The target is a DUF695 domain-containing protein from Actinomadura.

Target sequence: MFLKFAFTGDGFGTEPERGAIYALAHQLEEVLEAAGDGEVAGHEFGQGAAEIYLYGPDAGALLQAIRPALRTATPRPTEAVLRYGDLDDDGCRVEVIPL

Starting minibinder: SMGREPVTDELIDLVADEPGVRIEDVVSPGGDPVFLVRVNGGEPIRHPARDPNAYAILRAAILRRLAQ

The two are predicted to dock like this:
Amino acid sequence: MFLKFAFTGDGFGTEPERGAIYALAHQLEEVLEAAGDGEVAGHEFGQGAAEIYLYGPDAGALLQAIRPALRTATPRPTEAVLRYGDLDDDGCRVEVIPL
Amino acid sequence: SMGREPVTDELIDLVADEPGVRIEDVVSPGGDPVFLVRVNGGEPIRHPARDPNAYAILRAAILRRLAQ
């Protein structure tokens, strides 16, 4: 699963924009640690976007655990991309949820 | 883990004018965090994020790749 964010420019984001991504990733890590539904696996920046990577055994349960935090998130993600399979399974079921 | 965000920001500053680059801080399948620098059309440049010399090593590799 990953959360997708759009920056105001077409690069790597401003320092405040990146800082907000770091802060959200840390918040989600705490939520998932408490719920036991998964973990934050990392992030990516560039080409006007950011992504936060999340891993768990059930992508639906993972999204349900973090959804309350996402409702108040700054920055707000544009979408969640749920992959129902292993990280290397290119044929897994994928669900794109606009946020 | 701790201190990786300043390294990510330094890598971004290094490649700020390179529109085809992405910077990743991800956990590898073995559970070790890595930095990845993705340049369009090439193999990602990667290095263990726990190495305190990661920035210096990645900077040298990135500059070599950009010089090609």
């Amino acid at each position: 699963m990953f959360l997708k964010f759009a920056f105001t420019g077409d690069g790597f984001g401003t320092e405040p924009e990146r800082g907000a991504i770091y802060a959200l990733a840390h918040q989600l890590e705490e939520v998932l640690e408490a719920a036991g539904d998964g973990e934050v696996a990392g992030h990516e920046f560039g080409q006007g976007a950011a992504e936060i990577y999340l891993y768990g055994p059930d992508a639906g349960a993972l999204l349900q655990a973090i959804r309350p935090a996402l409702r108040t998130a700054t920055p707000r993600p544009t979408e969640a991309v749920l992959r129902y399979g292993d990280l290397d399974d290119d044929g897994c079921r994928v669900e794109v949820i606009p946020l | 883990s701790m201190g990786r965000e300043p390294v990510t920001d330094e890598l971004i500053d290094l490649v700020a004018d390179e529109p085809g680059v992405r910077i990743e801080d991800v956990v590898s399948p073995g559970g070790d965090p890595v930095f990845l620098v993705r340049v369009n059309g090439g193999e990602p440049i990667r290095h263990p994020a726990r190495d305190p010399n990661a920035y210096a090593i990645l900077r040298a590799a990135i500059l070599r790749r950009l010089a090609q």

The structures and all effects on binding come from a model's predictions of the interface, and none is measured.

## Design 1: P19L

P19L, in a binder loop, scores far below the starting design, which remains the incumbent. The proline only grazes target Q47, yet with leucine the binder cannot be placed reliably. Proline may matter for shaping the loop that leads into the first strand.

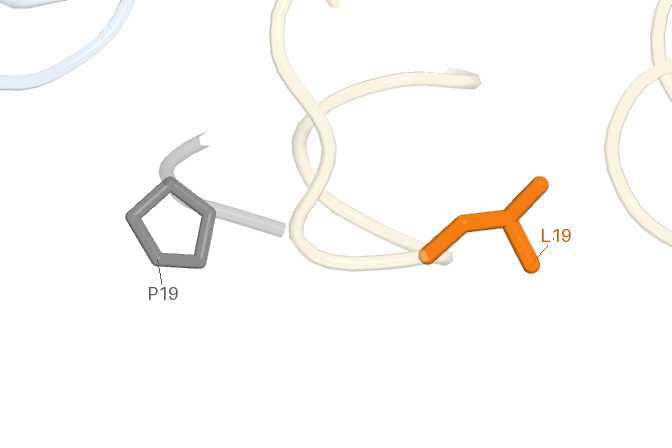
P19L laid onto the earlier pose, with the old side chain gray and the new one orange; target residues, blue in other close-ups, are too distant to be drawn. In every panel, a dashed line is a polar contact in that particular model; the discussion ignores those that don't recur across predictions.

## Design 2: E18D and E24D

Together, E18D and E24D are expected to hurt badly, and both are dropped. In the incumbent, loop residue E18 brushes target F12, while E24 on the first strand lies against the like-charged target E44. The aspartates keep the charges on shorter side chains, but there is no dependable model of this complex to show which substitution is responsible.

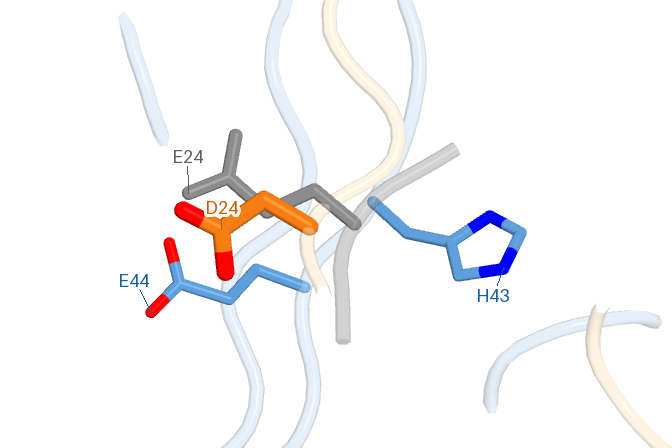
E24D beside target H43 and E44.

## Design 3: E24R

E24R gives a better predicted binder and becomes the incumbent. Where glutamate sets one negative charge against another, arginine forms a salt bridge with target E44, and it also reaches target Y53 to pack and hydrogen-bond. Nearby, binder V26 shifts from target Y53 to A41. Turning repulsion into attraction is the likely source of the gain.

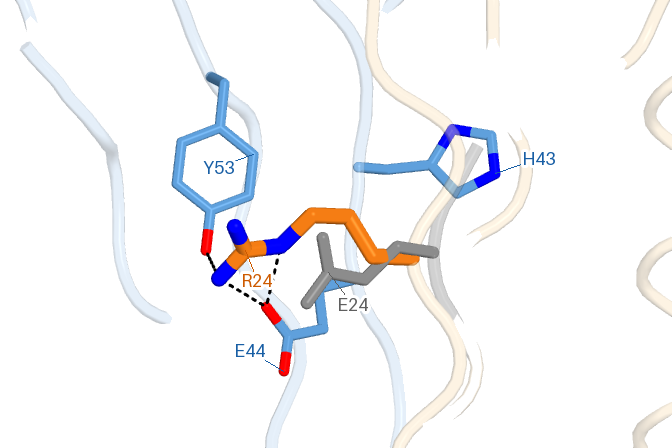
E24R with target H43, E44 and Y53.

## Design 4: S28E

The predicted effect of S28E is positive, and it is kept. In the loop after the binder's first strand, serine has no consistent partner, and glutamate only skims target Y55. So light a contact does not explain the improvement.

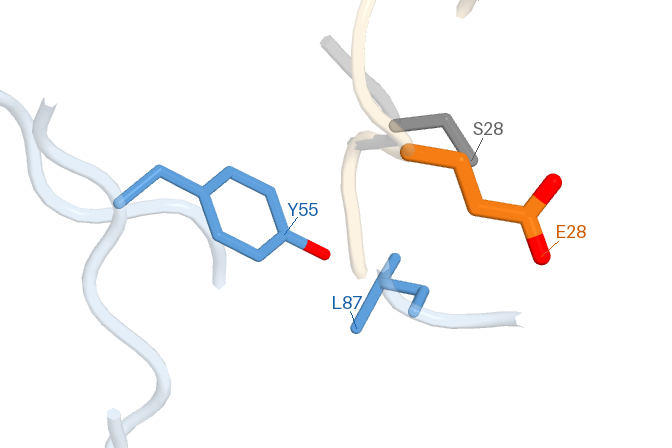
S28E near target Y55 and L87.

## Design 5: E28V

At the same position, E28V scores below the incumbent, so glutamate stays. A glancing contact with target Y55 is exchanged for an equally faint one with L87. Perhaps this loop suits a long polar side chain more than a branched hydrophobic one that finds little to pack against.

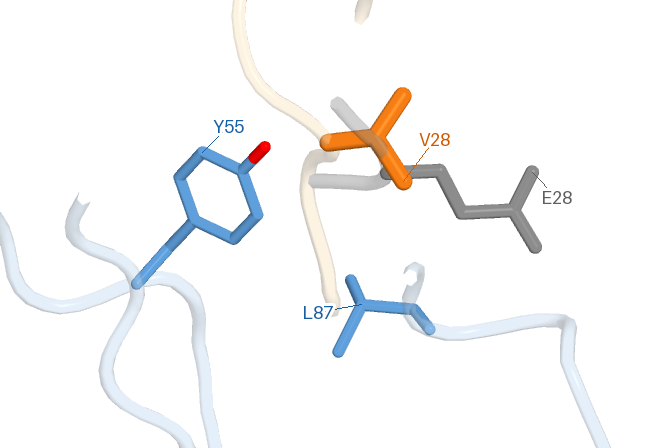
E28V near target Y55 and L87.

## Design 6: D25H

D25H, on the first strand, is expected to help and is carried forward. Both residues rest against target H43 and share a backbone hydrogen bond with it. The differences lie elsewhere: binder S1 gains a hydrogen bond to target E29, and binder M2 settles on target A41 and G42. Meanwhile, binder E5 and D9 let go of target Y22, and D9 loses its salt bridge to target R18. The benefit may come from this rearrangement or from a better fit against H43.

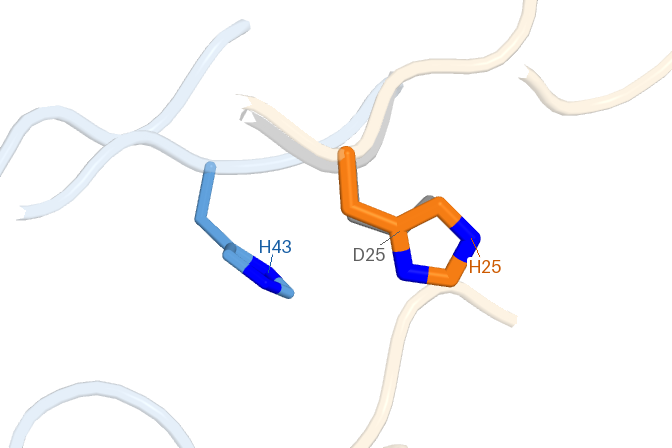
D25H next to target H43.

## Design 7: G3E

G3E scores about level with the incumbent and is not adopted. Glycine in the binder's N-terminal loop lightly touches target Y22 and H43, and glutamate finds no lasting partner. This position seems to contribute little either way.

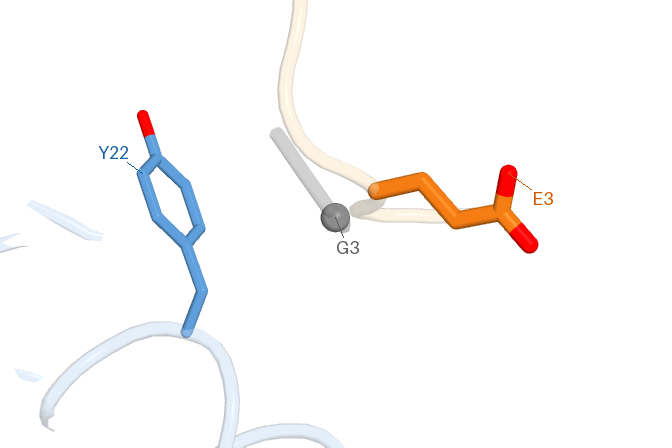
G3E with target Y22.

## Design 8: I23F

I23F makes a poorer predicted binder and is set aside. This first-strand position keeps its backbone hydrogen bond to target F45, but loses isoleucine's packing against target F12. The bond from binder S1 to target E29 also goes. Although phenylalanine is hydrophobic too, its rigid ring apparently does not fit where the branched chain does.

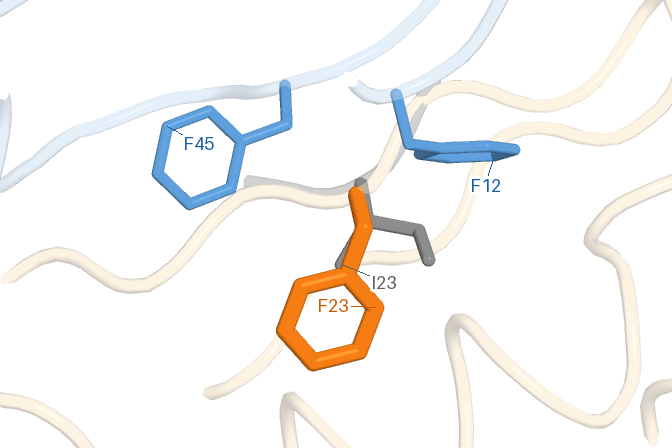
I23F with target F12 and F45.

## Design 9: I12Q and E18F

Combining I12Q with E18F has a strongly negative predicted effect, and the incumbent stands. I12 on the binder's first helix lies against target F12 and R18, whereas binder E18 scarcely reaches F12 from its loop. The variant has no trustworthy placement on the target. Putting a polar amide into a hydrophobic contact is a plausible cause, but the two substitutions cannot be separated.

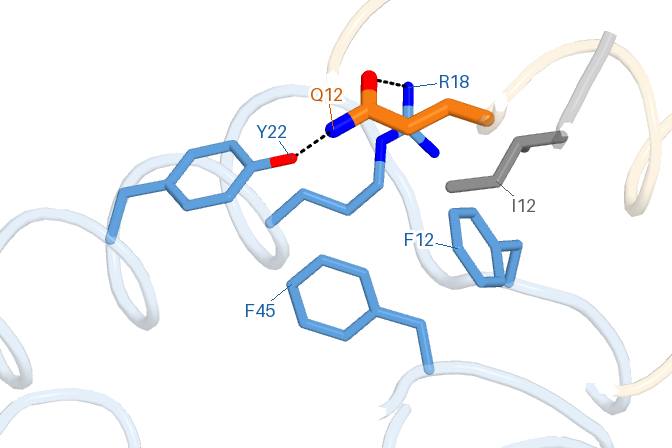
I12Q among target F12, R18, Y22 and F45.

## Design 10: M2F

The predicted effect of M2F is neutral, so methionine remains. From the N-terminal loop, phenylalanine keeps the contacts with target A41 and G42, extends to V40, and hydrogen-bonds through its backbone to target E29. These additions bring no evident advantage.

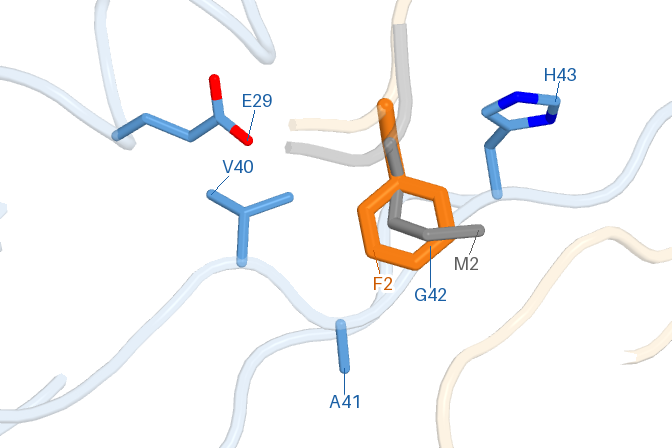
M2F with target E29, V40, A41, G42 and H43.

## Design 11: T8R

T8R scores far below the incumbent and is discarded. Threonine on the first helix sits against target F45, while arginine holds no steady contact. The binder's N-terminal segment also rearranges: S1 and M2 lose their partners, P6 and V7 meet target Y22, and D9 approaches the like-charged target E15. A long, charged side chain probably cannot be accommodated where threonine sits.

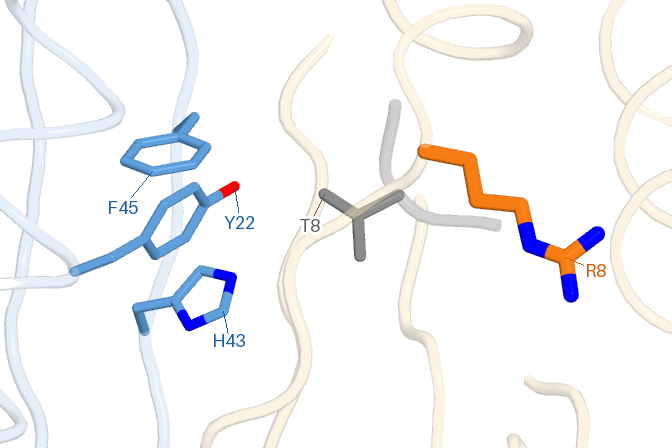
T8R with target Y22, H43 and F45.

## Design 12: I12L

I12L is expected to hurt, and isoleucine is retained. Leucine still contacts target F12 and R18, but binder T8, a helical turn away, comes off target F45. This suggests that side-chain shape at position 12 helps seat the helix, and that hydrophobicity alone is not enough.

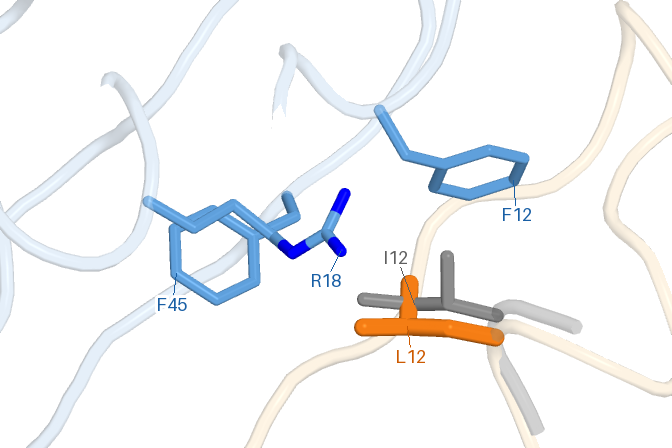
I12L with target F12, R18 and F45.

## Design 13: R4K and R24Q

With R4K and R24Q, the design is a much poorer predicted binder, and neither is kept. In the N-terminal loop, lysine preserves the packing against target Y22. On the strand, glutamine still touches target E44 and hydrogen-bonds to Y53, but cannot form the E44 salt bridge. Binder V26 also leaves target A41, while binder D9 regains target R18 and Y22. The lost charge at position 24 is a reasonable suspect given design 3, though R4K may share the cost.

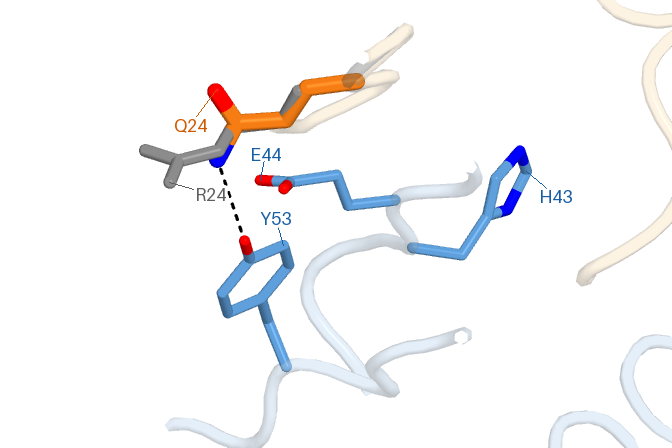
R24Q with target H43, E44 and Y53.

## Design 14: H25F

H25F has a negative predicted effect, leaving histidine in place. Phenylalanine maintains the packing and backbone hydrogen bond with target H43. Elsewhere, binder M2 and T8 gain contacts, and binder R22 loses a hydrogen bond to target Q47. These mixed changes offer no clear explanation.

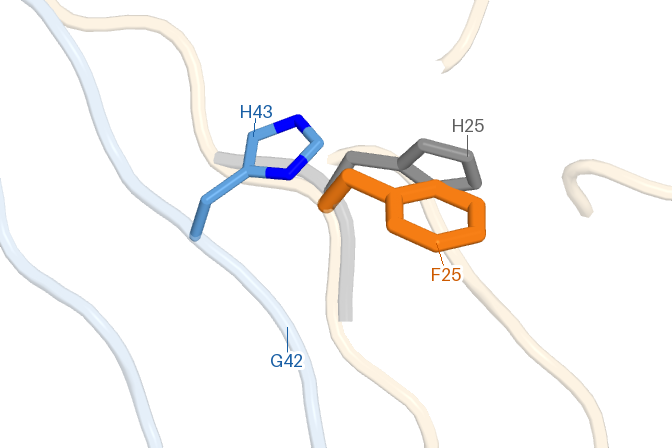
H25F beside target G42 and H43.

## Design 15: V27R and E28R

The design with V27R and E28R scores above the incumbent and replaces it. At the end of the first strand, R27 keeps valine's backbone hydrogen bond to target A41 and adds a salt bridge to E39. Where glutamate only skims target Y55, binder R28 pairs with target D86 and D88 and lies against L87. Binder S1 loses its bond to target E29. Matching these acidic groups probably drives the gain, although neither arginine is tested alone.

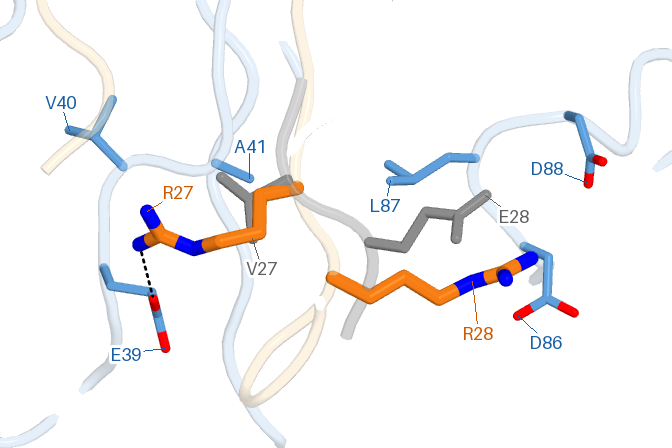
V27R and E28R with target E39, V40, A41, D86, L87 and D88.

## Design 16: S1Y and R27W

S1Y together with R27W is expected to hurt greatly, so the incumbent is unchanged. At the binder's N-terminus, tyrosine trades serine's faint contact with target E29 for packing against H26. Tryptophan keeps the backbone bond to target A41 and spreads across V40 to H43, but gives up the E39 salt bridge. Binder M2 loses target A41 and G42, and binder R4 loses its salt bridge to target E15. The indole may be crowding out M2, though either substitution could contribute.

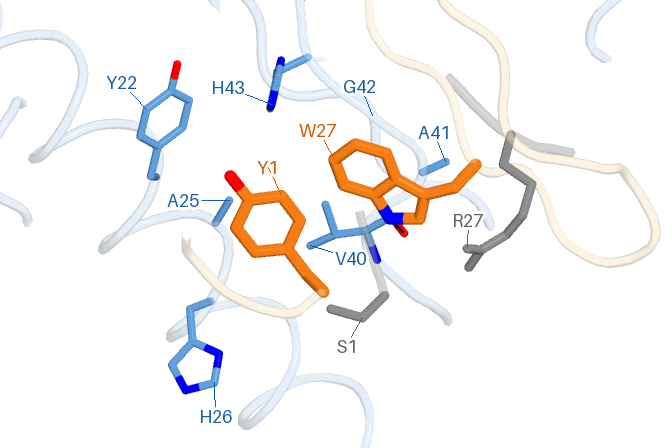
S1Y and R27W with target Y22, A25, H26 and V40 to H43.

## What the predictions favor

The best of the series is design 15, a far better predicted binder than the start, from which it differs by E24R, D25H, V27R and S28R.

Final sequence: SMGREPVTDELIDLVADEPGVRIRHVRRPGGDPVFLVRVNGGEPIRHPARDPNAYAILRAAILRRLAQ

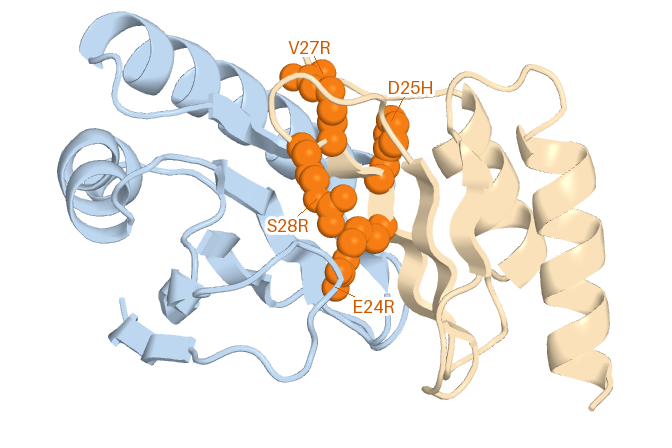
The whole final complex, with the target pale blue, the binder pale orange and the side chains that differ from the start as orange spheres.

The predictions favor a binder strand that pairs with the target's strand, with backbone hydrogen bonds from binder positions 23, 25 and 27 to target F45, H43 and A41. The surrounding target surface is acidic and suits long, positive side chains: binder R22 and R24 at E44, R27 at E39, and R28 at D86 and D88. The evidence is clearest at position 24. Charge is not the whole story at 28, where glutamate also outranks serine and valine. At 25, histidine is preferred to both aspartate and phenylalanine.

The other anchor is hydrophobic. Binder I12, V15, V21 and I23 gather around target F12, while the small binder residue T8 rests on target F45. The predictions favor keeping isoleucine at 12 and 23 and proline at 19, whereas the substitutions tried at 2 and 3 make little difference. They argue against an acid facing target E44, a long charged residue at 8, and a phenyl ring at 23 or 25.